# Nanobody swaps against translation initiation factor 1A

Target, translation initiation factor 1A: MPEEEPIRVRLPEGKQVLGIVEELLGASRFRVSCKDGHTRICRIPGKFRKRANISVGDIVLVEPWDVESEEKGDILWIYTKTHANWLRQKGYI

Starting nanobody, numbered sequentially along the chain: QVQLQESGGGLVQAGGSLRLSCAVSGSILSFYAMDWYRQAPGKQRELVASLILGSNTDYADSVKGRFTITRDNAKNTVYLQMNSLKPEDTAVYYCHAERYKGGGSSDTYEYWGQGTQVTVSS

This is the structural model for those sequences.
């Protein structure tokens, strides 16, 4: 068995897409420039909105909504600087 | 069919340390929240520590500076390091996880472990 595993970075699955936070819009809403070419207004779902720290320039994982999927999404993950650098090095963003 | 299994509980003297583990039968990367709760006899279950959205952590005031939540993505395991334990920390500790349902809904699927007893003697 390996003594330590490599750091696993969460990757997009299904319709999920990586994006870069461009603007904080207030009321837990964010403008995100997504890798698929769409810019979406995104929220942090659930009860944890107040506890999430998110800044302009952060790399995030977005799940587009079923309705208005090119305009709206939910932020499911906020990457650390280290994991964001890994994503860039591997060509995911 | 996600299963959460806690381990690492037991009897410890005040001032001691324990590390709880929560093994997840699937990928912990699929959960936007992984938490530890505890419930002492006769009390309501309370949130102790949360790890949300990849790296954001939060703690109950009563445990700040003493408890640390971490995870090992490769082993699909979440940990709670408990230092400077007090008799007031005596409780059953539960692992809890939430997965977002998707589609623009704010609803989640919730999963609970069976709990592990922590007893701190004076």
């Amino acid at each position: 068995m390996p003594e330590e595993e490599p750091i696993r970075v969460r990757l997009p699955e299904g319709k999920q897409v990586l994006g870069i936070v461009e603007e904080l819009l207030g009321a837990s809403r964010f403008r995100v420039s997504c890798k698929d070419g769409h810019t979406r207004i995104c929220r942090i779902p659930g009860k944890f909105r107040k506890r999430a720290n998110i800044s302009v320039g952060d790399i995030v994982l977005v799940e587009p909504w079923d309705v208005e999927s090119e305009e709206k999404g939910d932020i499911l993950w906020i990457y650390t600087k280290t994991h964001a650098n890994w994503l860039r090095q591997k060509g995911y963003i | 069919q996600v299963q959460l299994q806690e381990s690492g509980g037991g009897l410890v003297q005040a001032g001691g340390s324990l590390r709880l583990s929560c093994a997840v039968s699937g990928s912990i990367l699929s959960f936007y929240a992984m938490d530890w709760y505890r419930q002492a006899p006769g009390k309501q279950r309370e949130l102790v520590a949360s790890l949300i959205l990849g790296s954001n952590t939060d703690y109950a005031d009563s445990v700040k500076g003493r408890f640390t939540i971490t995870r090992d993505n490769a082993k699909n395991t979440v940990y709670l390091q408990m230092n400077s334990l007090k008799p007031e920390d005596t409780a059953v500790y539960y692992c809890h996880a939430e997965r977002y349902k998707g589609g623009g809904s704010s609803d989640t699927y919730e999963y609970w472990g069976q709990g592990t007893q922590v007893t701190v003697s004076s």

All structures and outcomes here were predicted by a model, not measured, and real binding may differ.

## CDR1 and its neighbouring loops

The first candidate carried L29→I in the binder's CDR1, where leucine lay against target R8, R10 and W77 and hydrogen-bonded through its backbone to R10. The swap was predicted to impair binding, so the starting design stayed. The model could not place the variant reliably, but branching closer to the backbone may have suited this spot poorly.

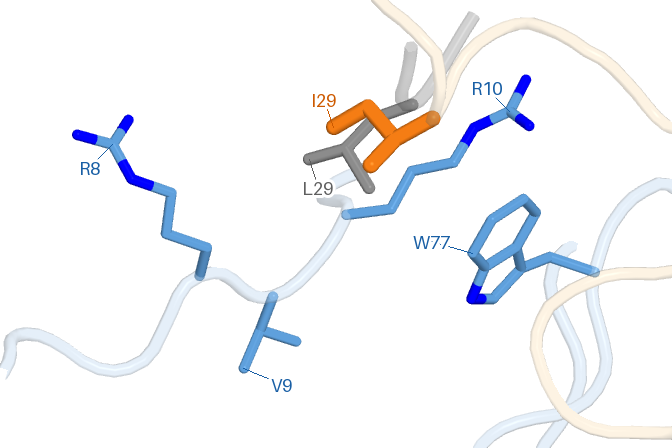
L29→I beside target R8, R10 and W77, with the old side chain gray, the new one orange and target residues blue. Throughout, dashed lines are the polar contacts of just the one model drawn; only those that persist from model to model count as bonds in the text.

L53→N + G103→Y changed CDR2 and CDR3. Binder L53 had touched target I44, L76 and I78, pairing backbones with I78, while the G103 backbone bonded to target E63. The candidate came out far behind in the prediction and was dropped. No dependable pose emerged; a polar amide in a hydrophobic patch was a plausible cause, though either swap could have been responsible.

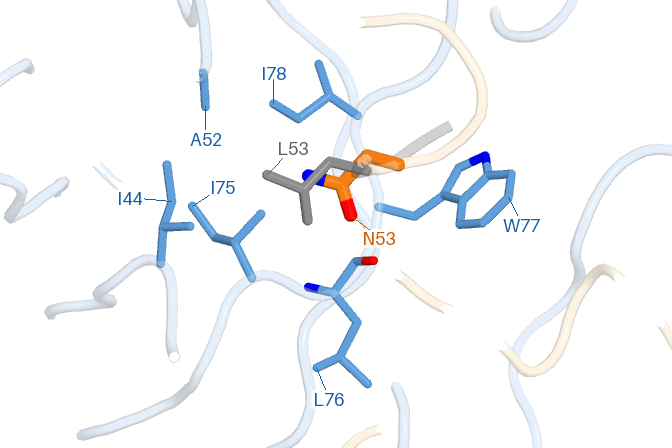
L53→N laid onto the earlier design's pose, with target I44, L76 and I78.

In Y32→G + D35→E, both old CDR1 residues lay near target F48: Y32 rested on it and D35 only grazed it. Predicted binding was about unchanged, and neither swap was kept. G32 scarcely reached F48, while E35 formed a salt bridge to target R51 as binder D58 lost its own. One bridge may simply have replaced another.

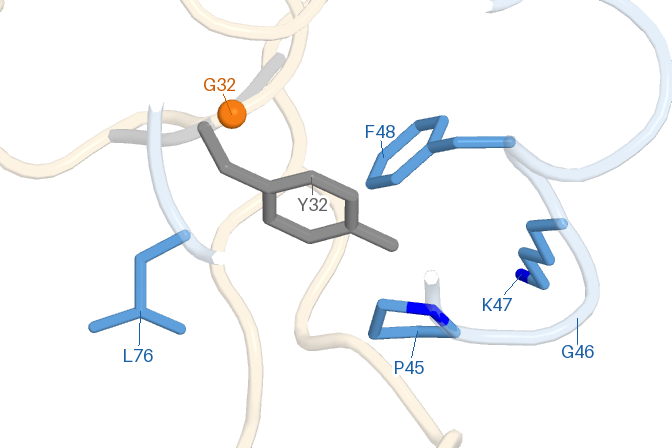
Y32→G near target P45, F48 and L76.

Y32→E replaced the same ring on target F48 with an acidic side chain. It was predicted to improve binding greatly and became the best design so far. E32 formed a salt bridge with target R10 and touched F48 and L76. Binder L53 also reached F48, and binder E110 paired with target K47, although D58 lost its bridge to target R51. Since the glycine candidate had brought no gain, the benefit probably came from the new charge pair more than from removing the ring.

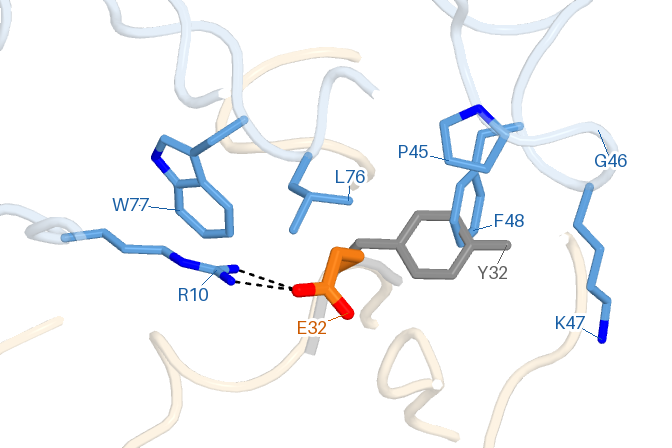
Y32→E among target R10, K47, F48 and L76.

## CDR3 and the edge of CDR2

G103→N added a side chain in CDR3, where glycine's backbone now bonded to target E63 and D66. The candidate came out about level in the prediction and was set aside. N103 lay against target D66, hydrogen-bonding to its side chain and backbone, and the backbones of binder N103 and G104 bonded to target D74. Lost contacts with target E63 and A52 may have offset these additions.

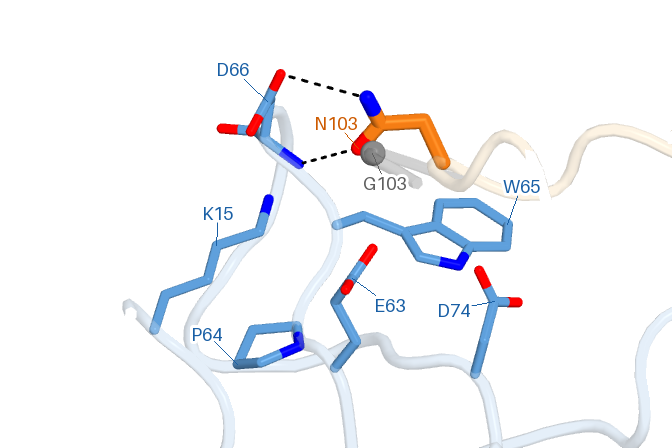
G103→N near target E63, D66 and D74.

S55→P + G103→N repeated that swap alongside one in CDR2, where serine had hydrogen-bonded to the backbone of target I78. The pair was expected to help, and both were carried forward. P55 settled against target I78 and T80, N103 made the same bonds as before, and binder D58 regained its bridge to target R51. As G103→N alone had been neutral, proline probably made the difference, alone or with N103, perhaps by adding nonpolar contact and stiffening its loop.

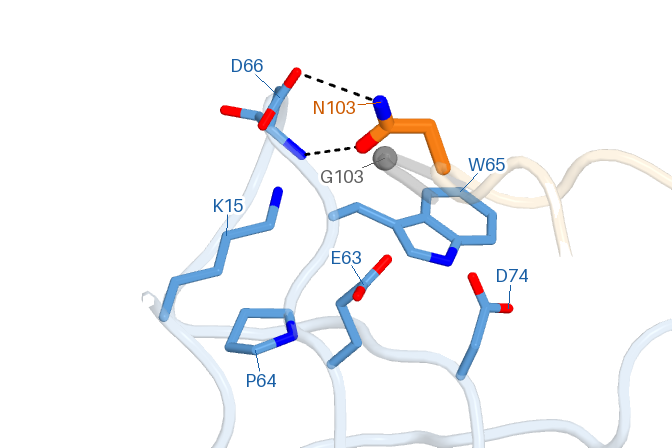
G103→N, one swap of the pair, with target E63, D66 and D74.

S106→D altered a CDR3 serine that only brushed target G46 and K47. It was expected to make little difference and was not retained. D106 formed a salt bridge with target R43 and bonded to the G46 backbone, while binder E98 lost contact with target F48. The cost of stripping water from the charges may have cancelled their attraction.

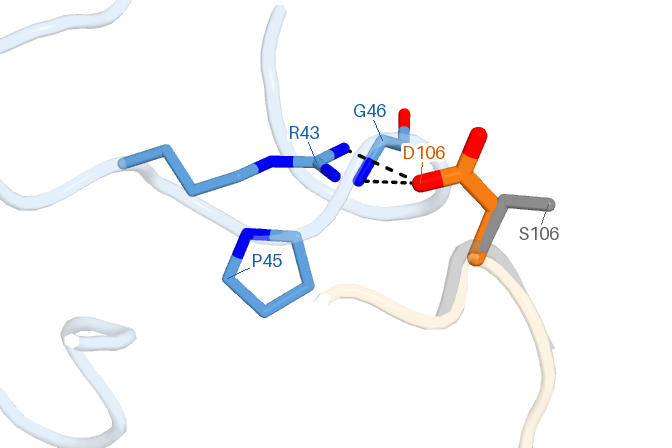
S106→D beside target R43, P45 and G46.

Y100→I + S106→D combined that aspartate with a swap of binder Y100, which had rested on target P45, D74 and L76 and hydrogen-bonded to D74. This candidate came out ahead in the prediction and became the best design so far. I100 fitted against target P45, F48 and L76, and D106 again paired with target R43. Binder L53 gained contact with target I44, though binder D35 and E110 lost salt bridges. With S106→D neutral alone, the gain probably needed isoleucine, whose compact side chain seemed to suit this hydrophobic patch.

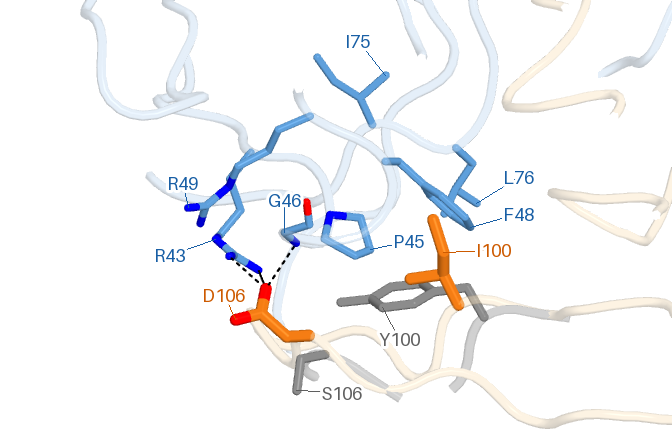
Y100→I + S106→D with target R43, P45, G46, F48 and L76.

## Contacts around target D66, R10 and K47

N103→E put a charge where the binder's asparagine had hydrogen-bonded to target D66 and, through its backbone, D74. Predicted binding hardly moved, so asparagine stayed. E103 kept bonds to D74 and the D66 backbone and gained a salt bridge to target K15. It also sat close to the negative charge of D66, a repulsion that may have balanced the gain.

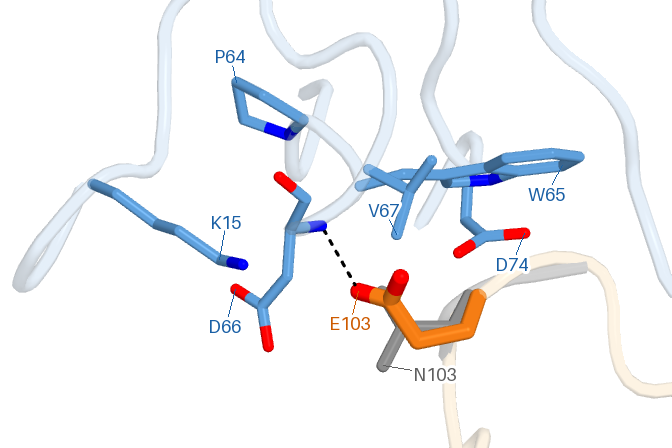
N103→E near target K15, W65, D66 and D74.

L29→S + D106→S removed the leucine lying on target R8, R10 and W77 and the aspartate paired with target R43. The combination was expected to hurt and was discarded. S29 held on to R10 alone, and S106 merely skimmed target P45 and G46. Position 106 had mattered little by itself earlier, so the loss of leucine's packing was the likelier cause.

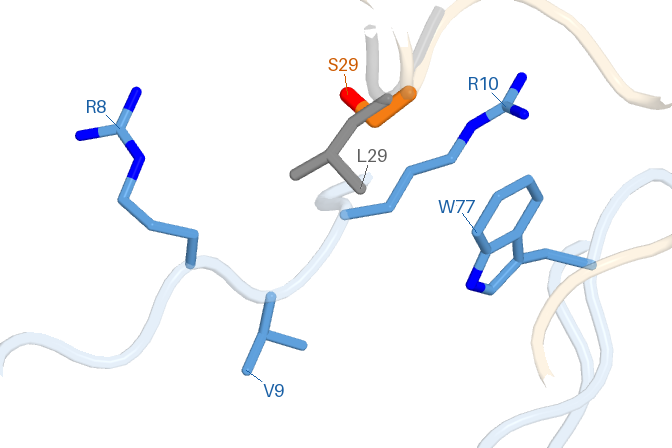
L29→S beside target R8, R10 and W77.

Next came E98→K + G102→F in CDR3. Binder E98 had formed a salt bridge with target K47 and touched F48, while G102 made only glancing contact with target E63 and D74. The pair was predicted to impair binding severely and was not adopted. With no trustworthy pose, the cause remained open: lysine might have repelled K47, or phenylalanine might have disturbed a turn that needed glycine.

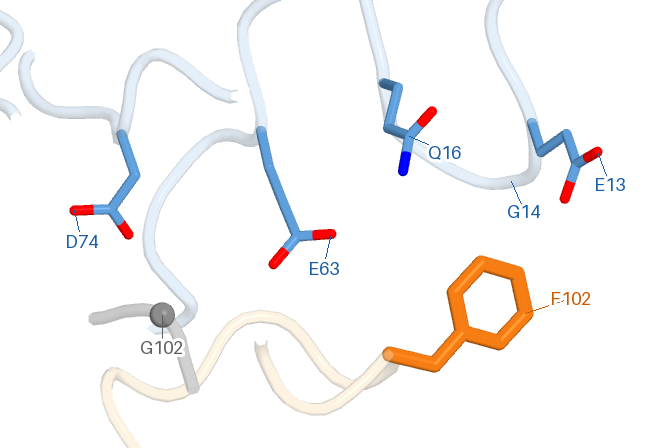
G102→F laid onto the earlier design's pose, with target E13, Q16, E63 and D74.

L29→S + N103→R again shortened the leucine on target R8, R10 and W77, and replaced the asparagine bonded to target D66. In the prediction it fell far behind the best design so far. S29 again lost R8 and W77, while R103 traded the hydrogen bonds to D66 for a salt bridge. The drop exceeded that of the earlier S29 candidate, suggesting that an opposite charge was a poor substitute for asparagine's fit.

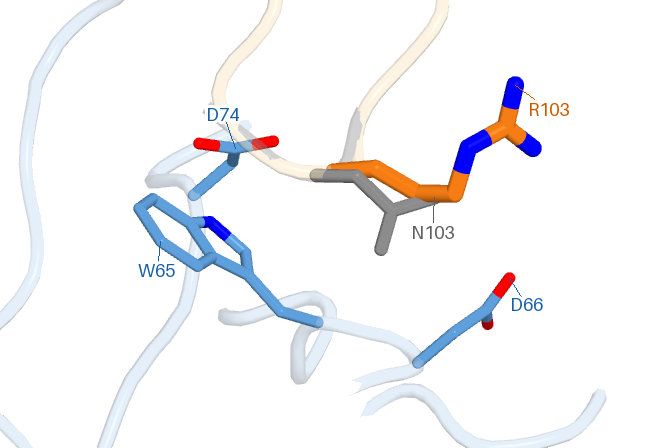
N103→R with target W65, D66 and D74.

## CDR2 and CDR3 along the target's strands

In N56→M + I100→R, binder N56 had touched target A52 and bonded to the N53 backbone, and I100 had sat on target P45, F48 and L76. The swaps were expected to hurt badly and were left out. M56 reached target A52, N53 and I78 without the hydrogen bond. R100 paired with target E63 and kept L76 but left P45 and F48, while binder E32, L53 and P55 each lost some packing. A looser hydrophobic centre was a likely reason, though neither swap was tried alone.

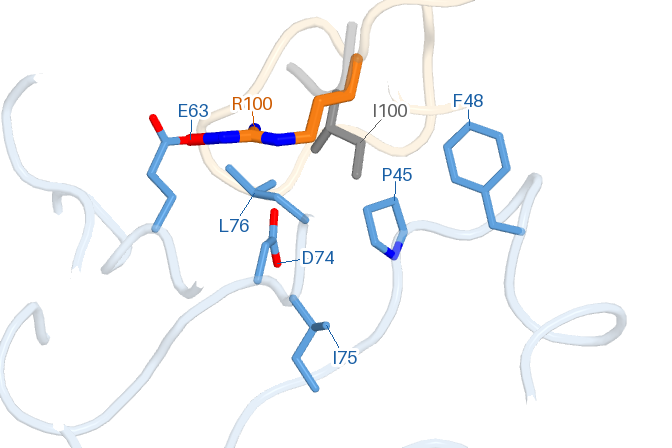
I100→R among target P45, F48, E63 and L76.

I100→Y + N103→R restored tyrosine in place of the isoleucine on target P45, F48 and L76, and exchanged the asparagine at target D66. The candidate came out far behind in the prediction and was dropped. Y100 recovered its bond to target D74 but did not reach F48, R103 made only a salt bridge to D66, and binder D58 let go of target R51. This fitted the earlier signs favoring I100 and N103, without separating their shares.

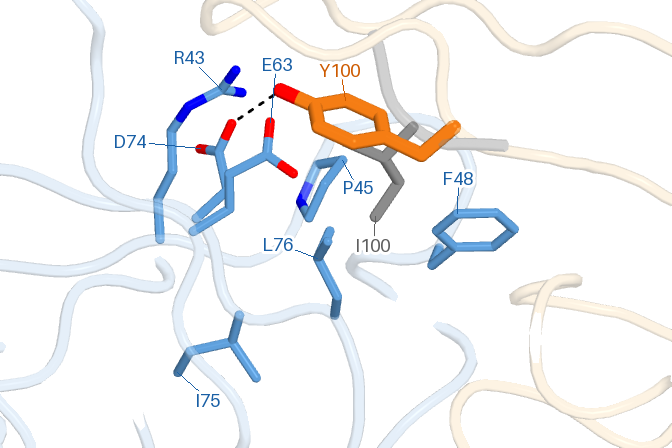
I100→Y near target P45, F48, D74 and L76.

L53→D + N103→D introduced acids in place of the leucine on target I44, F48, L76 and I78 and the asparagine bonded to target D66. It was predicted to impair binding greatly, and neither swap was kept. The model found no convincing placement. Burying a charge among hydrophobic residues would be costly, as would setting one beside D66, so both may have contributed.

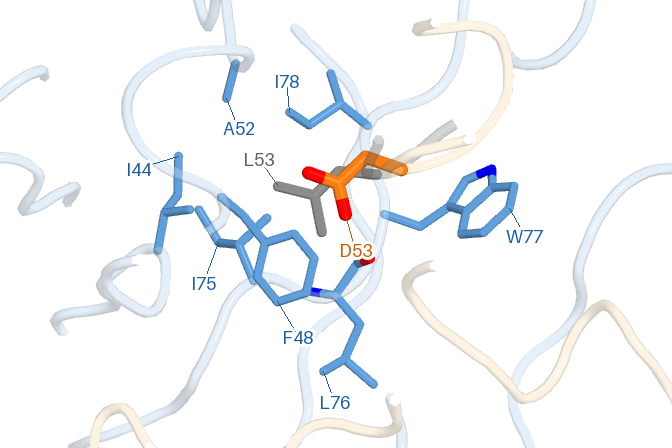
L53→D with target I44, F48, L76 and I78.

G54→Y + N103→V enlarged a CDR2 glycine that lightly touched target W77 and I78, and removed the amide bonded to target D66. The prediction put this candidate far behind, and it was discarded. Y54 lay on target W77, T80 and H83 and paired backbones with I78, but binder L29 lost W77, and E32 and L53 also lost some packing. V103 touched target E63 and W65 without hydrogen bonds. The added surface apparently did not repay the contacts given up.

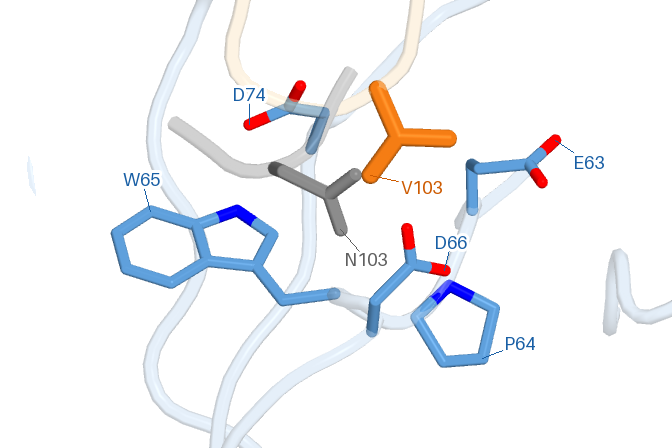
N103→V near target E63, W65 and D66.

N103→W + G104→S changed the asparagine at target D66 and the adjacent glycine, whose backbone bonded to target R43 and D74. The pair was expected to hurt and was not carried forward. W103 covered target W65, D66 and V67, still hydrogen-bonding to D66. S104 touched W65 and kept D74 but lost R43, and binder I100 slipped off target L76. The extra bulk may have shifted the loop.

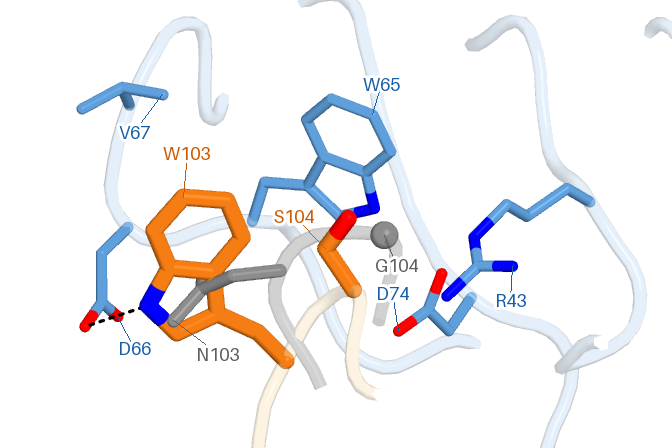
N103→W + G104→S with target R43, W65, D66, V67 and D74.

P55→L + N103→L replaced the proline on target I78 and T80 and the asparagine at target D66. It was predicted to impair binding sharply, leaving the best design so far unchanged. L55 kept proline's partners and added a backbone bond to I78, whereas L103 lay on target E63, W65 and D74 with no hydrogen bonds. Either the lost polar bonds or a more flexible CDR2 could have explained the result.

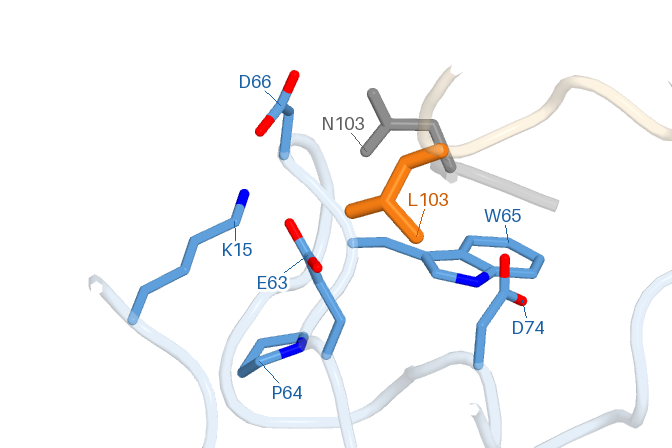
N103→L beside target E63, W65, D66 and D74.

## The interface as a whole

The overall best design carried Y32→E + S55→P + Y100→I + G103→N + S106→D. It came out far ahead of the starting nanobody in the prediction, with a confidently modelled interface.

Final sequence: QVQLQESGGGLVQAGGSLRLSCAVSGSILSFEAMDWYRQAPGKQRELVASLILGPNTDYADSVKGRFTITRDNAKNTVYLQMNSLKPEDTAVYYCHAERIKGNGSDDTYEYWGQGTQVTVSS

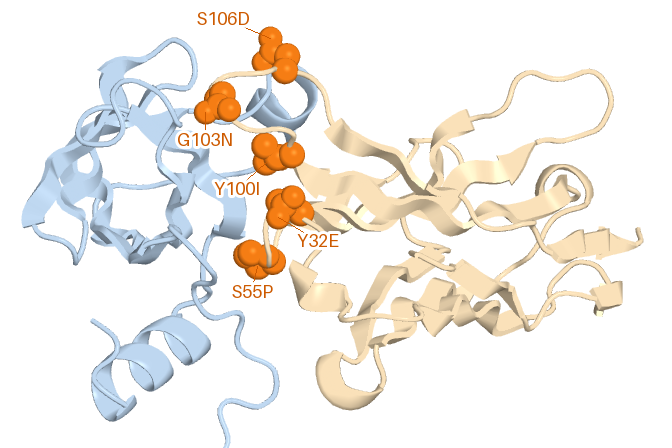
The whole final complex, with the target pale blue, the binder pale orange and side chains that differ from the start as orange spheres.

The predictions favored a hydrophobic centre, with binder L53 and I100 covering target I44, P45, F48, L76 and I78. Beside it, they favored leucine at binder position 29 against target R8, R10 and W77, and proline at 55 against target I78 and T80.

Around that centre, acidic binder residues met basic target ones: E32 with R10, D58 with R51, E98 with K47 and D106 with R43. Only E32 showed a large predicted benefit as a lone swap, and an extra salt bridge often changed little. At binder position 103, glycine, asparagine and glutamate fared similarly, and each bonded to the backbone of target D66.

The predictions disfavored isoleucine or serine at binder position 29, polar or charged residues at 53, arginine at 100, and hydrophobic residues, arginine or aspartate at 103. Candidates that reversed the charge at 98 or enlarged the glycines at 54, 102 or 104 also fell behind. Apart from L29→I, these cautions came from paired swaps, so each was less certain than the outcome of its pair.